The target is a DUF2489 domain-containing protein from Myxococcales.

Target sequence: MAEVPPTIRMQLCIEDVLRNRVPLFDGVERLLGISEQVPELARDRDLRKLAELLAQVEHLPIGAARAHWQREALHRVDRELMELERRHQDAVFYACRRLQDALGRLLA

Starting minibinder: MKIRITKKEKKVILKEGNLEAEVEFDGDNLIIRVKRNGKTFELRVKIKVPEDEEVTVFITPKAIYIKGKTPEVNRPIDLPEEMISKEEQ

Predicted starting complex, target first:
């Protein structure tokens, strides 16, 4: 189990995002990280779009960075994070659906 | 706007459109000066970090966010109301 191919790990990550199993931008961050191991997608426009969306929340504590924030600071900024997640959910889902199709083609 | 700085750097100045920001360390104080639309705001934050720790300052329309590896660094700071007008004609 230690060597799941990166394309499969991307598919699993996309499912987690689309089914709301993880916070939206935590999923996007993880997906972009895995994609660095898939050179066939180096110029994929949906990955580029996801990177642009992630950059818009880079000032906020997402993923592992949350452990470096004090509870009171998290409480204050999480309202902004929730709003940005709501605002961008459709764009993230659209890119994820298109990536899902592209990954299906790579694995075929 | 994103500005990265360590204690080893003298001062970082960045201008993007009508926003100009200046960030520097003065000992254990991080000094942030923001100028937008002729209005100036200066913030002094006590931040004790190792000399090689990179601190990132984000300046958004409504707030300044400071991020770093040292937990006490990570915080939002509201801009004063005169700096955040969204409806100027």
């Amino acid at each position: 189990m230690a060597e799941v191919p990166p394309t499969i790990r991307m598919q699993l990550c996309i499912e987690d995002v689309l089914r709301n199993r993880v916070p939206l931008f935590d999923g996007v961050e993880r997906l972009l990280g895995i994609s660095e191991q898939v050179p066939e997608l180096a110029r994929d426009r949906d990955l580029r779009k996801l990177a642009e969306l992630l950059a818009q929340v880079e000032h906020l504590p997402i993923g592992a960075a949350r452990a470096h924030w004090q509870r009171e600071a998290l409480h204050r900024v999480d309202r902004e994070l929730m709003e940005l997640e709501r605002r961008h959910q459709d764009a993230v889902f659209y890119a994820c659906r298109r990536l899902q199709d592209a990954l299906g083609r790579l694995l075929a | 706007m994103k500005i990265r700085i360590t204690k080893k750097e003298k001062k970082v100045i960045l201008k993007e459109g009508n926003l100009e920001a200046e960030v520097e360390f003065d000992g254990d104080n991080l000094i942030i000066r923001v100028k937008r639309n002729g209005k100036t705001f200066e913030l002094r934050v006590k931040i004790k970090v190792p000399e090689d720790e990179e601190v990132t300052v984000f300046i958004t329309p409504k707030a300044i966010y400071i991020k770093g590896k040292t937990p006490e660094v990570n915080r939002p700071i509201d801009l004063p109301e005169e700096m955040i007008s969204k409806e100027e004609q």

All structures here are modelled, and every effect on binding is predicted from them rather than measured.

The first candidate changes the binder's Pro76→Ser and is expected to reduce affinity. On strand 8, the proline rests against target Arg76 and Val77, whereas with serine the binder cannot be placed reliably. A small polar side chain probably offers too little nonpolar surface here. The starting design remains the running best.

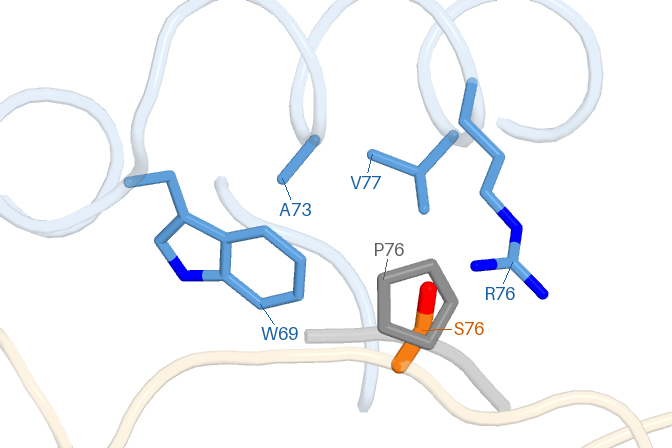
Pro76→Ser, with the old side chain in gray, the new one in orange, and target Trp69, Ala73, Arg76 and Val77 in blue. Dashes in these pictures mark polar contacts in a single prediction; the text follows the consensus of the predictions, so the two can differ.

Together, Glu72→Ala, Asn74→Gln and Asp78→Asn are expected to reduce affinity sharply. Binder Glu72 only grazes target Gln70, but Asn74, in the same loop, hydrogen-bonds to target Trp69 and the backbone of His68, while Asp78 forms a salt bridge with target Arg76. The new binding mode is uncertain, though lengthening the amide and removing the charge could disrupt both attachments.

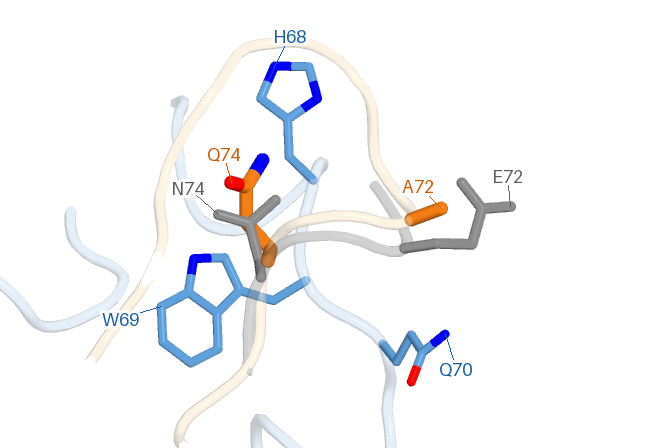
Asn74→Gln and Glu72→Ala beside target His68, Trp69 and Gln70.

Pairing Ile66→Phe with Pro71→Ala is also expected to reduce affinity greatly. The original residues merely brush target Trp69 and His68, respectively, so the contacts do not explain why no dependable complex emerges.

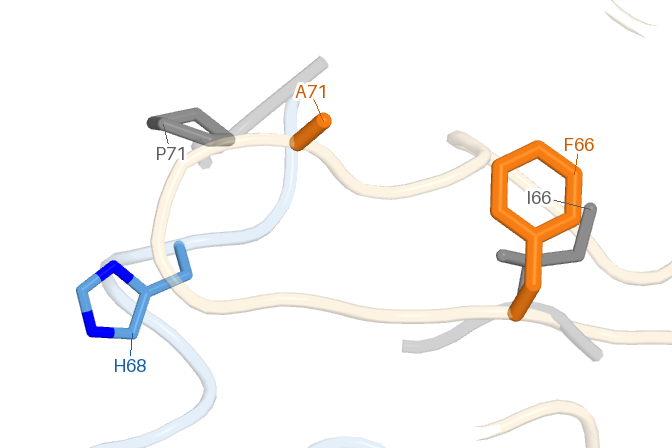
Pro71→Ala and Ile66→Phe near target His68, with the variant laid onto the earlier pose.

With Lys67→Arg, Gly68→Tyr and Pro76→Leu, a large reduction in affinity is expected. Binder Lys67, on strand 7, hydrogen-bonds to the target backbone at Glu58 and Leu60 and lies against His59 and Trp69. All three replacements add bulk, so crowding is plausible, but the modelled complex is too uncertain to show it.

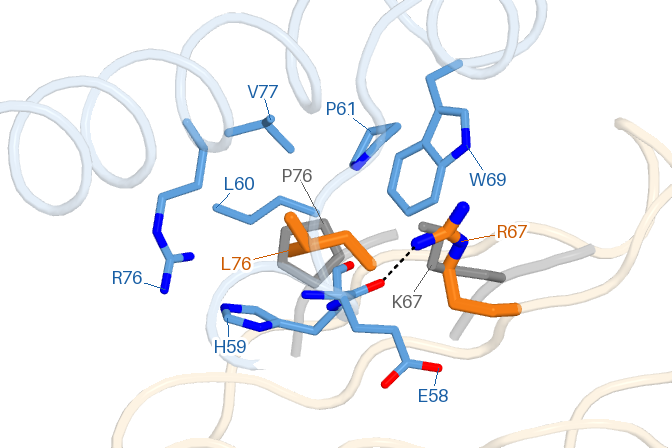
Lys67→Arg and Pro76→Leu among target Glu58, His59, Leu60, Trp69, Arg76 and Val77.

Thr60→Lys and Thr70→Ser are jointly expected to enhance affinity. Binder position 60, on strand 6, sits against target His59 before and after, and loop position 70 makes no lasting contact either way. Lysine's longer chain may cover the histidine better, although the contacts do not reveal which change helps. Both are carried forward in the new running best.

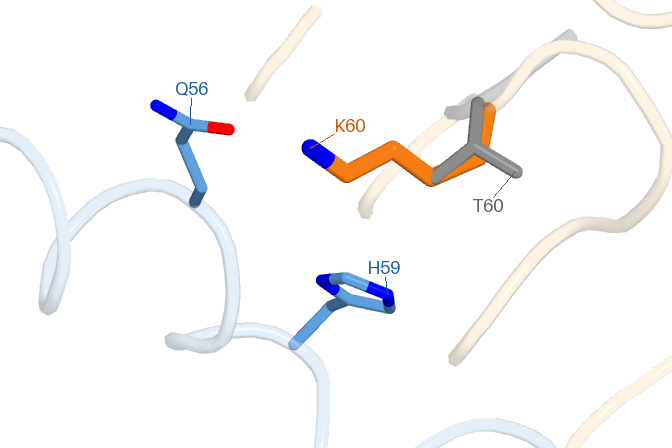
Thr60→Lys beside target Gln56 and His59.

The next candidate, Lys2→Asn with Ala63→Asp, is expected to reduce affinity substantially, and its placement is unresolved. Asparagine cannot keep the salt bridge from binder Lys2, on strand 1, to target Glu58. That is a likely cost, but putting a charge on strand 7, where Ala63 only skims target Arg76, may also matter.

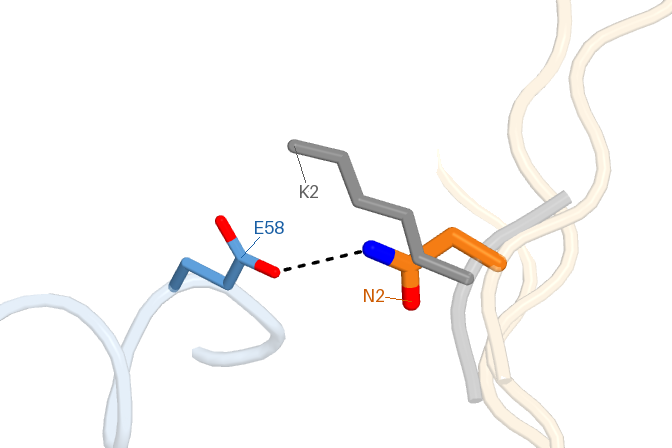
Lys2→Asn next to target Glu58.

Combining Phe58→Ile, Tyr65→Pro and Asn74→Arg is expected to reduce affinity severely. Binder Phe58 lies against target Glu58 and His59, while Tyr65 contacts target His59, Leu60 and Val77 and hydrogen-bonds to Glu80. Both rings go, along with the Asn74 amide, and no trustworthy arrangement remains. Proline, which lacks a backbone NH, may also distort strand 7.

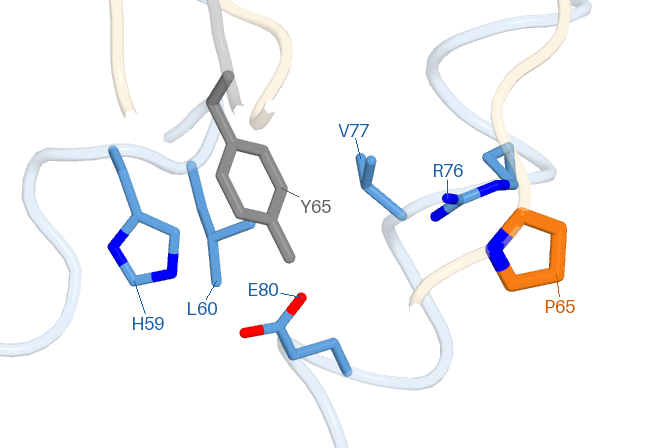
Tyr65→Pro, laid onto the earlier pose, with target His59, Leu60, Arg76, Val77 and Glu80.

For Phe58→Gln, Lys60→Asn and Ala63→Gln, the expectation is much reduced affinity. Binder Phe58 and Lys60 both lean on target His59, and polar amides would presumably cover its ring less well. The candidate's own contacts cannot be assigned with confidence.

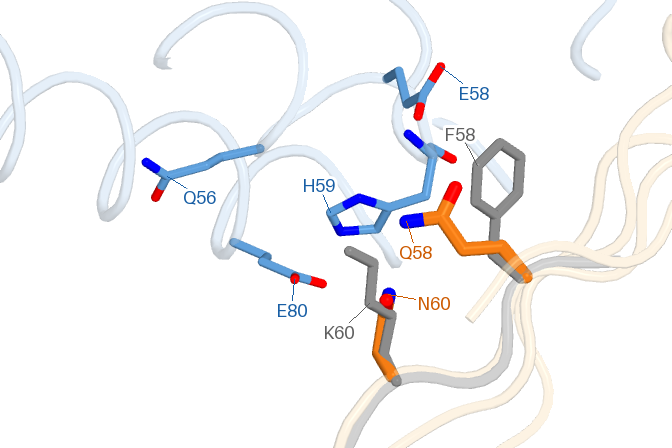
Phe58→Gln and Lys60→Asn, laid onto the earlier pose, with target Gln56, Glu58, His59 and Glu80.

Phe58→Val, Ser70→Glu and Arg75→Tyr are expected to reduce affinity markedly, leaving the binder's position in doubt. Of the original residues, only Phe58 has substantial target contact. Valine may be too short to reach target Glu58 and His59, though its effect is not isolated.

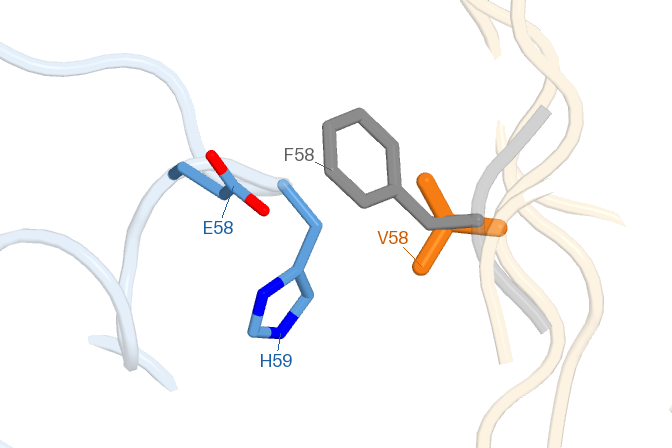
Phe58→Val facing target Glu58 and His59.

A candidate carrying Ala63→Leu, Lys67→Arg and Glu72→Leu is expected to reduce affinity. Both leucines stay marginal to the interface. Arginine keeps the hydrogen bond to the target's Glu58 backbone and the contact with Trp69, but loses Leu60 and His59. Nearby, binder Pro71 settles against target His68, while Asn74 loses its hydrogen bond to target Trp69, suggesting an unfavorable shift of the loop.

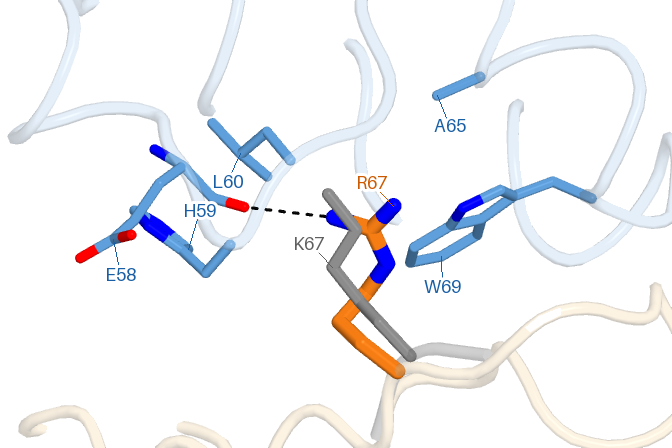
Lys67→Arg with target Glu58, His59, Leu60, Ala65 and Trp69.

Introducing Lys60→His, Ala63→Trp and Glu72→Asn is expected to reduce affinity steeply. No clear binding mode is found. Histidine may fit target His59 less well than flexible lysine, or tryptophan may be too large for the space near target Arg76.

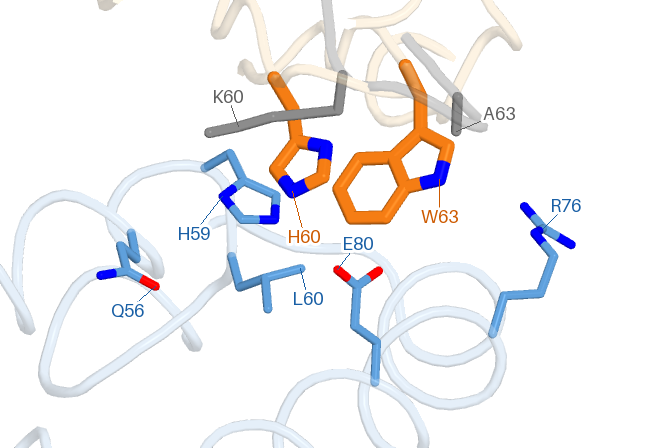
Lys60→His and Ala63→Trp near target Gln56, His59, Leu60, Arg76 and Glu80.

Asn74→Ile with Asp78→Lys brings a large expected reduction in affinity. Isoleucine's side chain cannot hydrogen-bond to target His68 or Trp69, and lysine puts a positive charge where aspartate paired with target Arg76. Either could explain why the binder no longer docks convincingly.

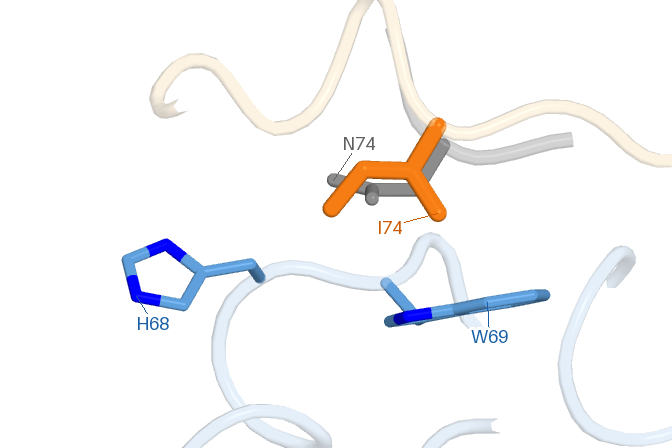
Asn74→Ile beside target His68 and Trp69.

Lys60→Glu plus Pro76→Ser is expected to reduce affinity strongly, again without a reliable complex. Serine, already unfavorable alone, replaces a proline that touches target Ala73, Arg76 and Val77 in the running best. Glutamate may add a penalty by bringing negative charge toward the region of target Glu58.

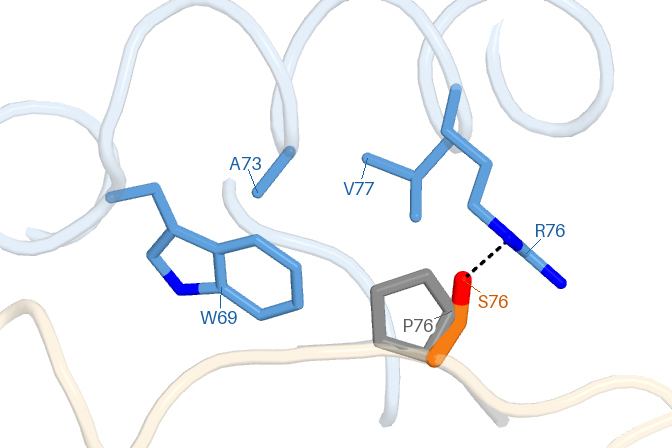
Pro76→Ser with target Trp69, Ala73, Arg76 and Val77.

On its own, Pro76→Ile is expected to enhance affinity. Isoleucine keeps the contact with target Arg76 and exchanges Ala73 and Val77 for Trp69, whose broad ring plausibly suits a branched hydrocarbon. Binder Tyr65 also gains packing against target Glu80. Two hydrogen bonds disappear, from binder Lys67 to the target's Leu60 backbone and from the binder's Lys69 backbone to target His68, so better packing appears to outweigh them. This becomes the running best.

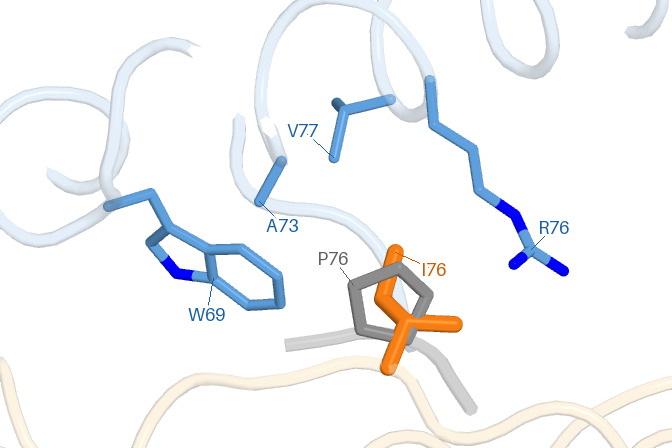
Pro76→Ile with target Trp69, Ala73, Arg76 and Val77.

The single change Lys2→Glu is expected to reduce affinity. The salt bridge and packing with target Glu58 give way to two negative charges close together. Attraction has probably become repulsion, and here no second change clouds the comparison.

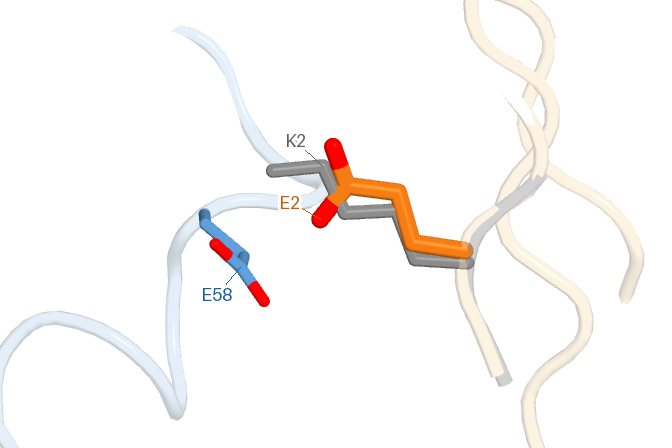
Lys2→Glu next to target Glu58.

Reduced affinity is also expected from Lys2→Arg with Arg75→Leu. Arginine preserves the salt bridge to target Glu58 but not lysine's packing, and binder position 75 loses its faint contact with target Trp69. Charge alone may not be enough at position 2, although either change could be responsible.

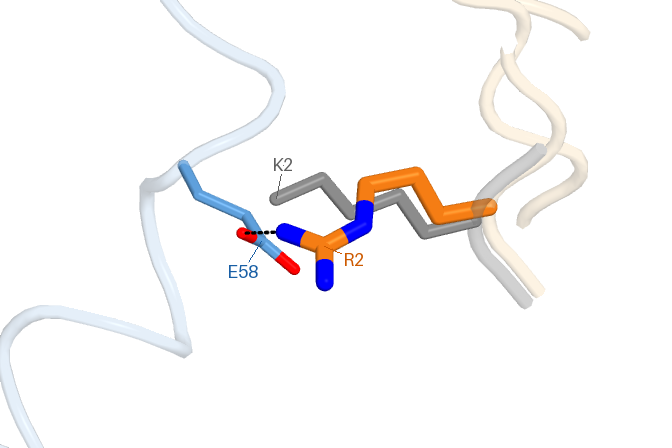
Lys2→Arg next to target Glu58.

Together, Thr56→Val, Lys62→Pro and Lys67→Val are expected to enhance affinity. The contacts do not explain this: binder positions 56 and 62 have no stable target partner, and Val67 gives up the hydrogen bond to the target's Glu58 backbone while only grazing His59 and Trp69. Valines suit strands and proline can stiffen a loop, so a steadier binder fold is one possibility. All three changes are kept.

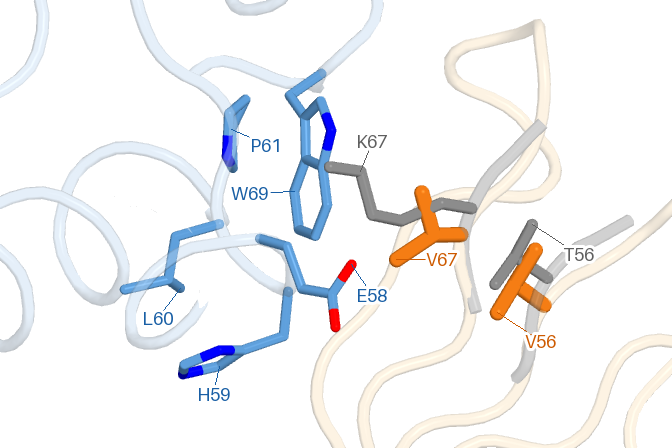
Lys67→Val and Thr56→Val with target Glu58, His59, Leu60, Pro61 and Trp69.

That candidate is the best overall, with a predicted affinity far above the starting design's and a confidently modelled interface. It carries Thr56→Val, Thr60→Lys, Lys62→Pro, Lys67→Val, Thr70→Ser and Pro76→Ile.

Final sequence: MKIRITKKEKKVILKEGNLEAEVEFDGDNLIIRVKRNGKTFELRVKIKVPEDEEVVVFIKPPAIYIVGKSPEVNRIIDLPEEMISKEEQ

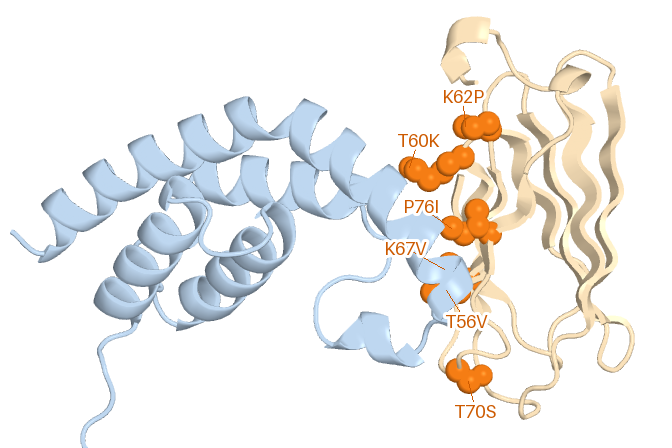
The whole final complex, with the target in pale blue, the binder in pale orange and the side chains that differ from the start as orange spheres.

The predictions favor a binder that covers target His59 and Trp69 and meets the flanking charges with opposite ones. On the binder, that means lysine at 2 for target Glu58 and aspartate at 78 for target Arg76. Aromatic Phe58 and Tyr65 join the long chain of Lys60 around target His59, with the tyrosine also hydrogen-bonding to target Glu80. In the loop, Pro71 rests on target His68, and the short amide of Asn74 bonds to that residue's backbone. Position 76 does best with nonpolar isoleucine against target Trp69 and Arg76, while the hydrogen bonds of binder Lys67 appear dispensable.

The clearest things to avoid, each tested alone, are glutamate at binder position 2 and serine at 76. Candidates that replace Phe58, Tyr65, Asn74 or Asp78, enlarge Ala63 or put arginine at 67 are also predicted to bind less well, but those changes always come in combination, so their individual costs remain uncertain.